Tuning a nanobody against RecQ helicase

The target is the bacterial ATP-dependent DNA helicase RecQ.

Target sequence: MNSIVFIDIEVEPISNRILDIGSIKDNGSSFHSNSISGFIGFLRDTKFICGHNILNHDLKYIQKNLVDAGISQPNIIDTLFLSPLLFPTKPYHHLLKDDKLQTEELNNPLNDSIKAKDLFFDEIAAFNQTDDSLKQIFYLLLDDKKEFQSFFDYTSYKSNDSKLEMIIQNTFYSEICSQ

Starting nanobody, numbered sequentially along the chain: EVQLQASGGGLVQAGGSLRLSCAASGRTSRIRAMAWFRQAPGKEREFVTAIYFLYDLASYTDSVKGRFTISRDNAKNTVYLEMNSLKPEDTAVYYCATFTKAVTYTEELAGGAAYWGQGTQVTVSS

Computed backbone of the complex, before any changes:
């Protein structure tokens, strides 16, 4: 079983000082404090770190501390990039989460980490229900992108080095071949 | 599969400088980090430095901090090791390594390398 922790970091907008850190593990353990050293201790023995927009926001505030603590090459999963891929019928994935978080509780990152956890497991369920030819297309296009690599590592999904063009053609042929 | 070509080793006097390079070829798109290790005669291979692509940051073993600098050229899939103020105890075969899977903790890096280069000899005379 791949251990995973879900995080959210609140920073002061001008100073970029960390005001609060919320995180929850897949086993239900949680951390809610502004102590960076306490947070690093909470991360110990986890294999995956997940958050919403973590690659473009949260990571930059903690990455030096991670490297200094010997957490050198973590698996990072970002629910923001996964959502449009896996929920294509929901055009407001950014807006619903970001708007709701901004209007409800700006200073409660533990709640936001729980929301990221719930979204991530919804994304896992959607991926597991995705047609296998479409999974192959996702993997072959995205497994070398930092935004998606760790998700495929978490699911252990792999596709052999296949002819991507042929897979795409076969998939779309079945979608349009009613002639 | 990735192939690594390490070069730039040689003989240098103490206090001198060398620049090592390690070029990666093949399926390089999943490389997450590249590192240098070294092995002196009769000793185990030890970590020297790594550059982590996710962070765009580097780490160094204590004995080389301030003297060695790792850098990379993304366009060429190549990392460089600038070695300054070289000491006789820096004498070793230097190996570059790649990481295609996350190895979360620095102490686990040697066991997590996906591919190794053949090594290049660095000899520092007194």

All structures and binding outcomes here are computed predictions, not measurements.

With the starting nanobody as the template, what does the swap Ala58Leu in CDR2 do?

Result: The variant is far less likely to bind, by the model. Ala58 only grazes the target's Val67, and with leucine the nanobody cannot be placed reliably. There may be little room here.

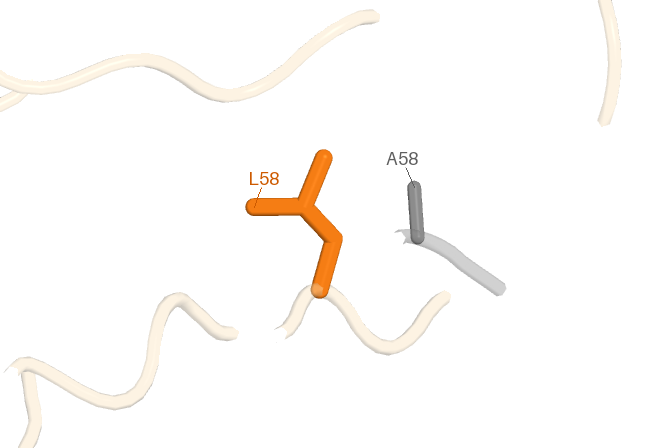
Ala58Leu, with the old side chain gray and the new one orange; target residues, blue in close-ups, are too distant to appear. Throughout, dashed lines are the polar contacts of just the one model drawn; some don't hold up in repeat predictions, and the text doesn't count them.

How does Tyr52His, also in CDR2, fare?

Result: It is predicted to be about neutral, so the template stays. Tyrosine rests against the target's Val67 and Ser72, whereas histidine meets Gln73 and hydrogen-bonds to the Pro74 backbone. The smaller, polar ring seems to make an even trade.

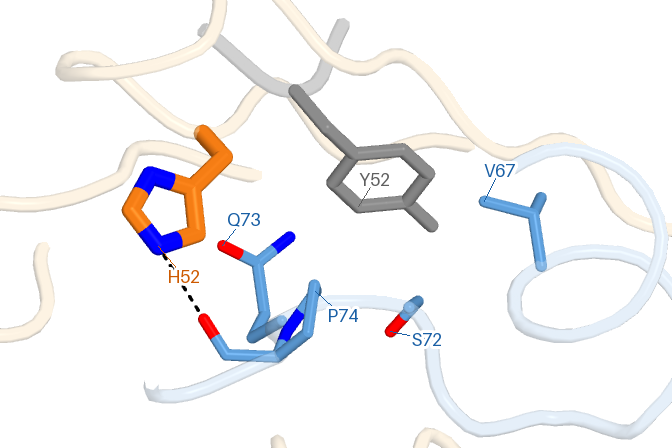
Tyr52His beside target Val67, Ser72, Gln73 and Pro74.

What about Tyr52Leu + Thr106His, spanning CDR2 and CDR3?

Result: The pair is predicted to be strongly deleterious, and no reliable complex emerges. It removes both the ring lying against target Val67 and Ser72 and the threonine hydrogen-bonded to Gly70 and Ser72. Either swap could be responsible.

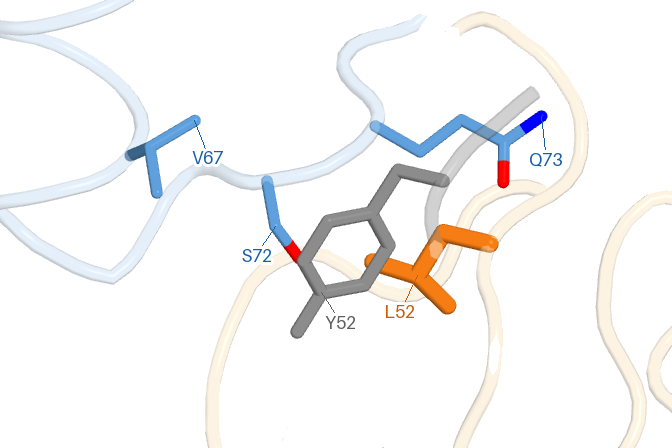
Tyr52Leu with target Val67, Ser72 and Gln73.

What happens with Ser29Leu + Thr104Leu, in CDR1 and CDR3?

Result: Binding is predicted to be much weaker. In the template, Ser29 touches target Asp144, and Thr104 pairs its backbone with target Ser72 and Gln73. Larger, greasy side chains may disturb these polar loop contacts, but the variant's placement is too uncertain to tell.

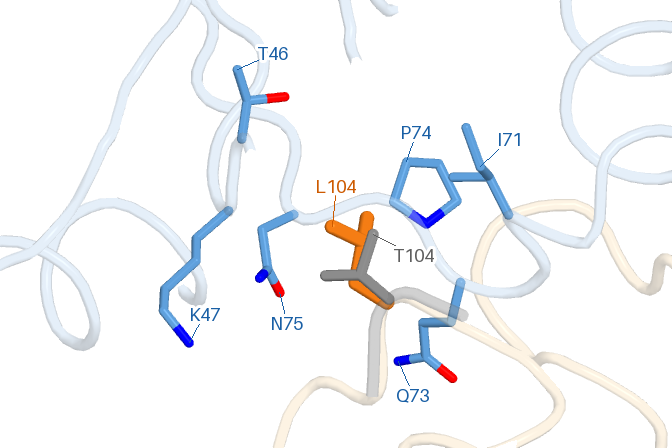
Thr104Leu amid target residues including Lys47, Ile71, Gln73 and Asn75.

What does reversing a CDR3 charge with Lys101Glu do?

Result: This variant is superior by the score and becomes the template. Lys101 makes a backbone hydrogen bond to target Gln73. Glutamate loses it and sits near target Asp153, where like charges should repel, so the contacts do not explain the gain.

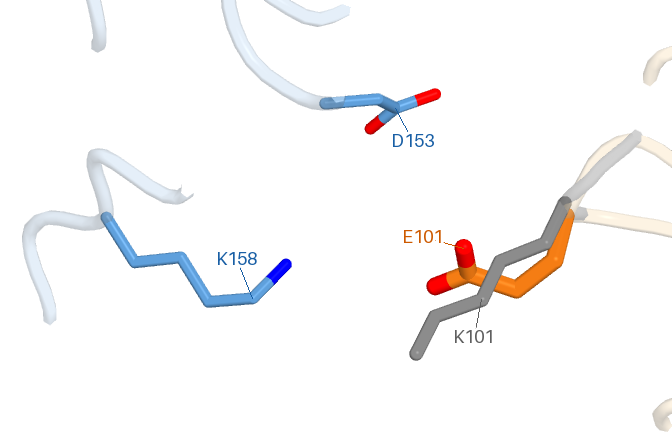
Lys101Glu near target Asp153 and Lys158.

Does Ala110Leu, further along CDR3, make a difference?

Result: It is predicted to bind more weakly. Neither residue keeps a steady hold on the target, so the effect is probably indirect. Elsewhere, the binder's Ser29 and Arg32 lose hydrogen bonds to target Asp144 and Asn75, respectively.

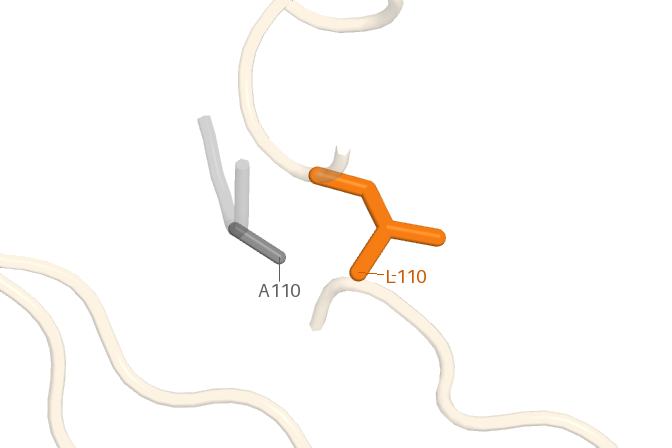
Ala110Leu, with no target residue near enough to draw.

How does CDR2 respond to Leu54Phe?

Result: The variant is far inferior by the score. Leucine nestles against the target's Leu59, Ile76 and Lys146. Phenylalanine keeps Lys146 but exchanges the hydrophobic partners for polar Gln149, suggesting that its rigid ring is too bulky for this patch.

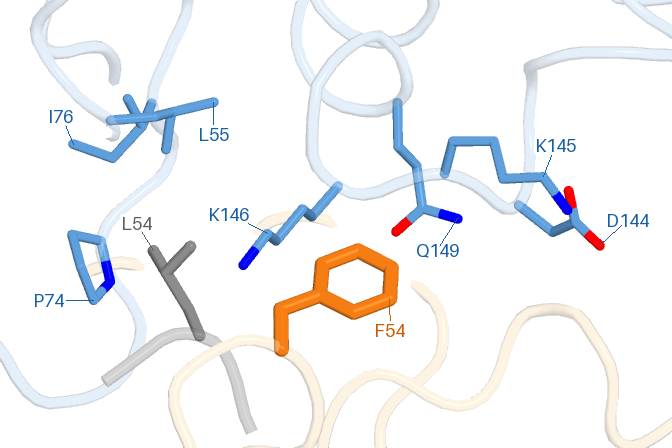
Leu54Phe with nearby target residues, including Ile76, Lys146 and Gln149.

What follows from Thr106Ala in CDR3?

Result: The model makes binding less likely. Threonine hydrogen-bonds to the target's Gly70 backbone and to Ser72, while alanine merely brushes both. The hydroxyl probably helps fasten CDR3 to this target loop.

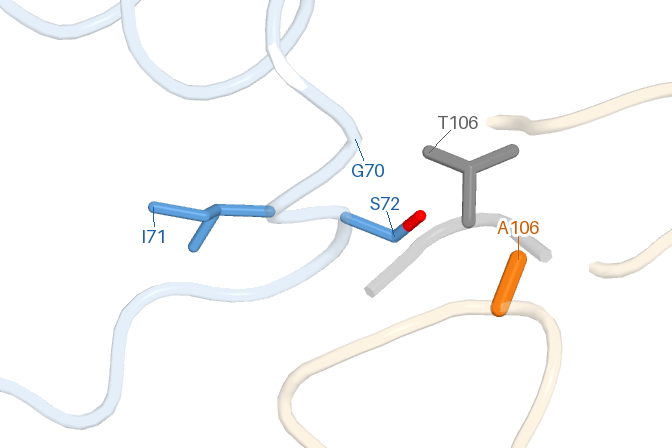
Thr106Ala beside target Gly70, Ile71 and Ser72.

What if the CDR2 ring grows, with Tyr52Trp?

Result: The swap is predicted to be deleterious. Tyrosine lies against target Val67, Ser72 and Gln73, whereas tryptophan reaches Leu59, Pro74 and Ile76. The binder's Leu54 loses its own contact with target Leu59, so the larger ring may compete with its neighbor.

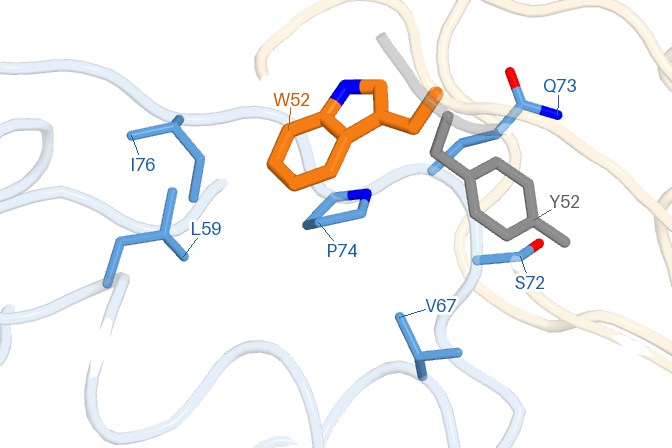
Tyr52Trp among target Leu59, Val67, Ser72, Gln73, Pro74 and Ile76.

How does Ala58Ile in CDR2 compare with the template?

Result: It is predicted to bind much more weakly. Like alanine, isoleucine only skims target Val67, so its bulk buys no new contact of its own. Together with the leucine variant, this suggests that position 58 needs to stay small.

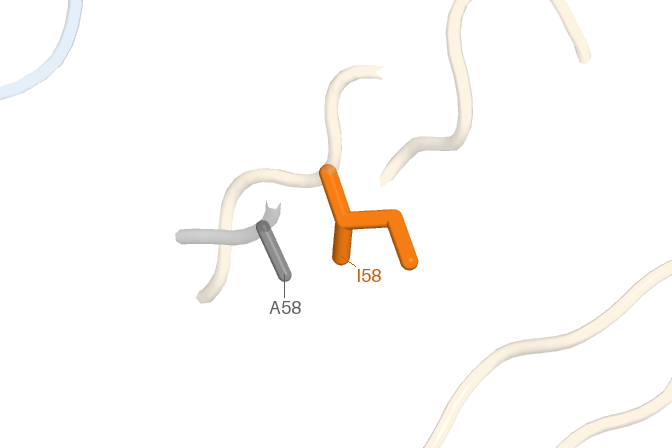
Ala58Ile, with no target residue within drawing distance.

What comes of Phe99Ile in CDR3?

Result: The swap is predicted to be beneficial and joins Lys101Glu in the template. Phenylalanine presses on target Gln73, which isoleucine scarcely reaches. The binder's Arg32 now touches that glutamine and the Glu101 backbone hydrogen-bonds to it, so removing the ring may let neighbors settle closer.

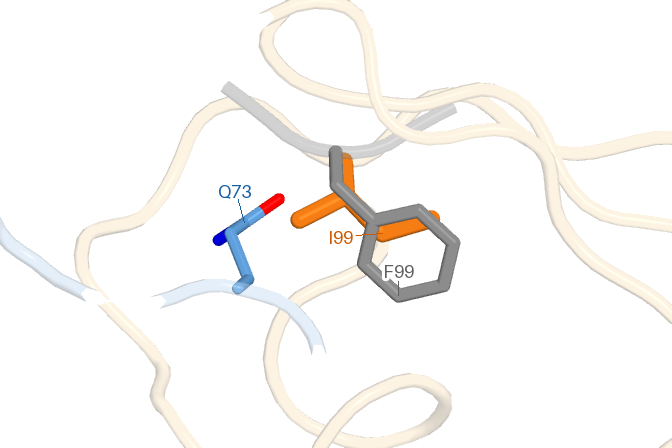
Phe99Ile next to target Gln73.

Where does Leu57Phe + Tyr105Asp, in CDR2 and CDR3, lead?

Result: Binding becomes far less likely, by the model. Phe57 keeps leucine's contact with target Val67 but loses Gln63. Asp105 gives up tyrosine's packing against target Arg44 and Ile71 and its bond to the Asp45 backbone, pairing with the Gly70 backbone instead. The cost cannot be assigned to either swap alone.

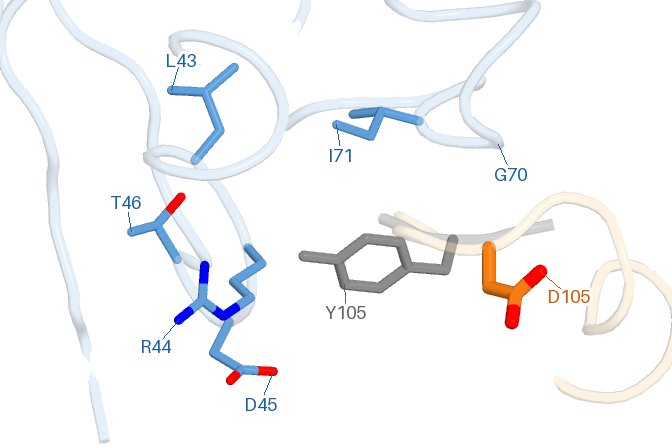
Tyr105Asp with target residues including Arg44, Asp45, Gly70 and Ile71.

What is the effect of Ala33Ser + Leu54Pro, in CDR1 and CDR2?

Result: This variant is predicted to bind more tightly, and both swaps enter the template. Serine hydrogen-bonds to target Gln73, which alanine hardly touches. Proline gives up leucine's packing against target Leu59, Pro74 and Lys146, while the binder's Tyr52 gains contacts with Gln73 and Pro74. The new hydroxyl, a stiffer CDR2, or both may account for the gain.

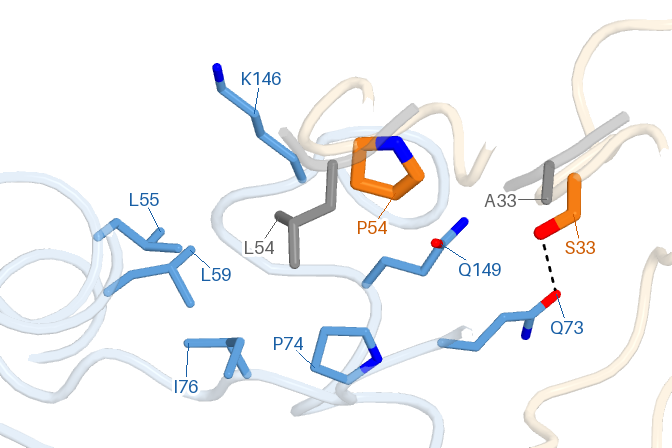
Ala33Ser + Leu54Pro with target residues including Leu59, Gln73, Pro74 and Lys146.

How does Arg30Ile + Val103Leu, in CDR1 and CDR3, turn out?

Result: It is far inferior by the score, with no dependable bound arrangement. In the template, Arg30 forms a salt bridge with target Asp143 and a hydrogen bond to Tyr139, neither possible for an isoleucine side chain. Val103 contacts target Gln73 and Asn75, however, so its replacement may also matter.

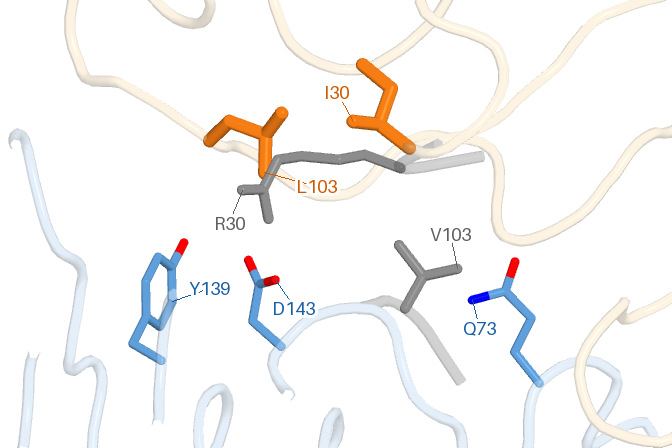
Arg30Ile + Val103Leu laid onto the template's pose, with target Gln73, Tyr139 and Asp143.

And Ile31Thr + Tyr105Gln, in the same loops?

Result: Predicted binding is about unchanged, and the template is kept. Position 31 has no lasting target contact either way. Gln105 replaces tyrosine's hold on target Asp45 and Ile71 with glancing contacts, which suggests that the ring is not essential.

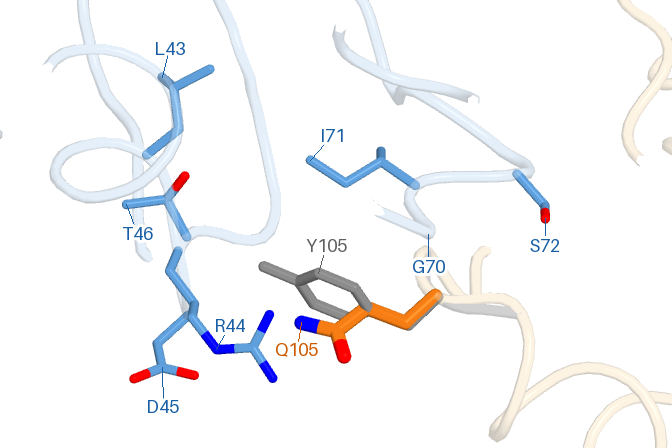
Tyr105Gln near target residues including Arg44, Asp45, Ile71 and Ser72.

What does Ala102Trp in CDR3 bring?

Result: It is predicted to be strongly deleterious. Alanine touches target Asp153 and bonds through its backbone to Lys47. Tryptophan instead leans on target Lys47 and Asn75, and the binder's Tyr52 loses its grip on Pro74. The large ring probably shifts the wider interface.

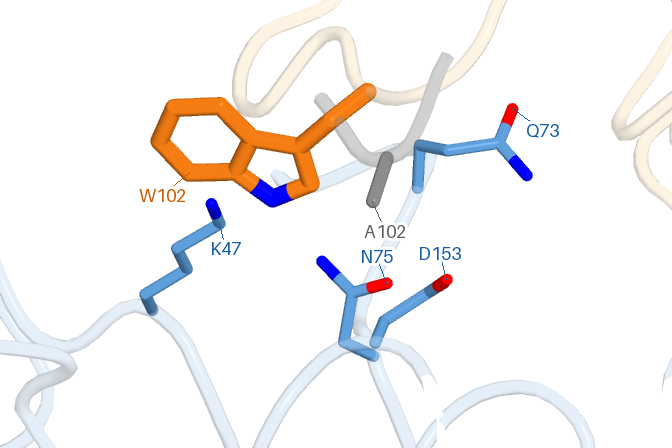
Ala102Trp among target Lys47, Gln73, Asn75 and Asp153.

The best design carries Ala33Ser + Leu54Pro + Phe99Ile + Lys101Glu. It is far superior to the start by the score, and its interface is confidently predicted.

Final sequence: EVQLQASGGGLVQAGGSLRLSCAASGRTSRIRSMAWFRQAPGKEREFVTAIYFPYDLASYTDSVKGRFTISRDNAKNTVYLEMNSLKPEDTAVYYCATITEAVTYTEELAGGAAYWGQGTQVTVSS

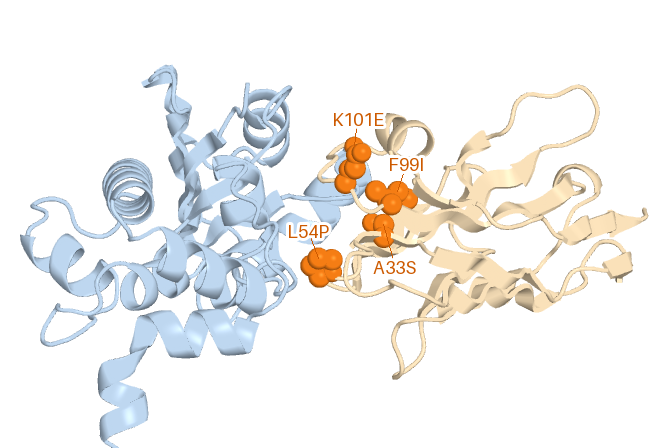
The final complex, with the target pale blue, the binder pale orange and the side chains changed from the start as orange spheres.

The predictions favor a binder that follows the target's Gly70 to Asn75 stretch with hydrogen bonds, using the backbone of Val103, Thr104 and Thr106 and small hydroxyl side chains at 33 and 106. Binder Arg30 and Arg32 supply positive charge for target Asp143 and Asp153. Binder Tyr55 and Leu57 provide hydrophobic cover around target Leu59, Val67 and Pro74, while position 52 suits a moderate ring, tyrosine or histidine.

They also favor isoleucine over phenylalanine at 99, Ser33 and Pro54 as a pair, and glutamate at 101, for reasons the contacts leave open. They disfavor removing the hydroxyl at 106 and, most consistently, adding hydrophobic bulk at binder positions 52, 54, 58, 102 and 110.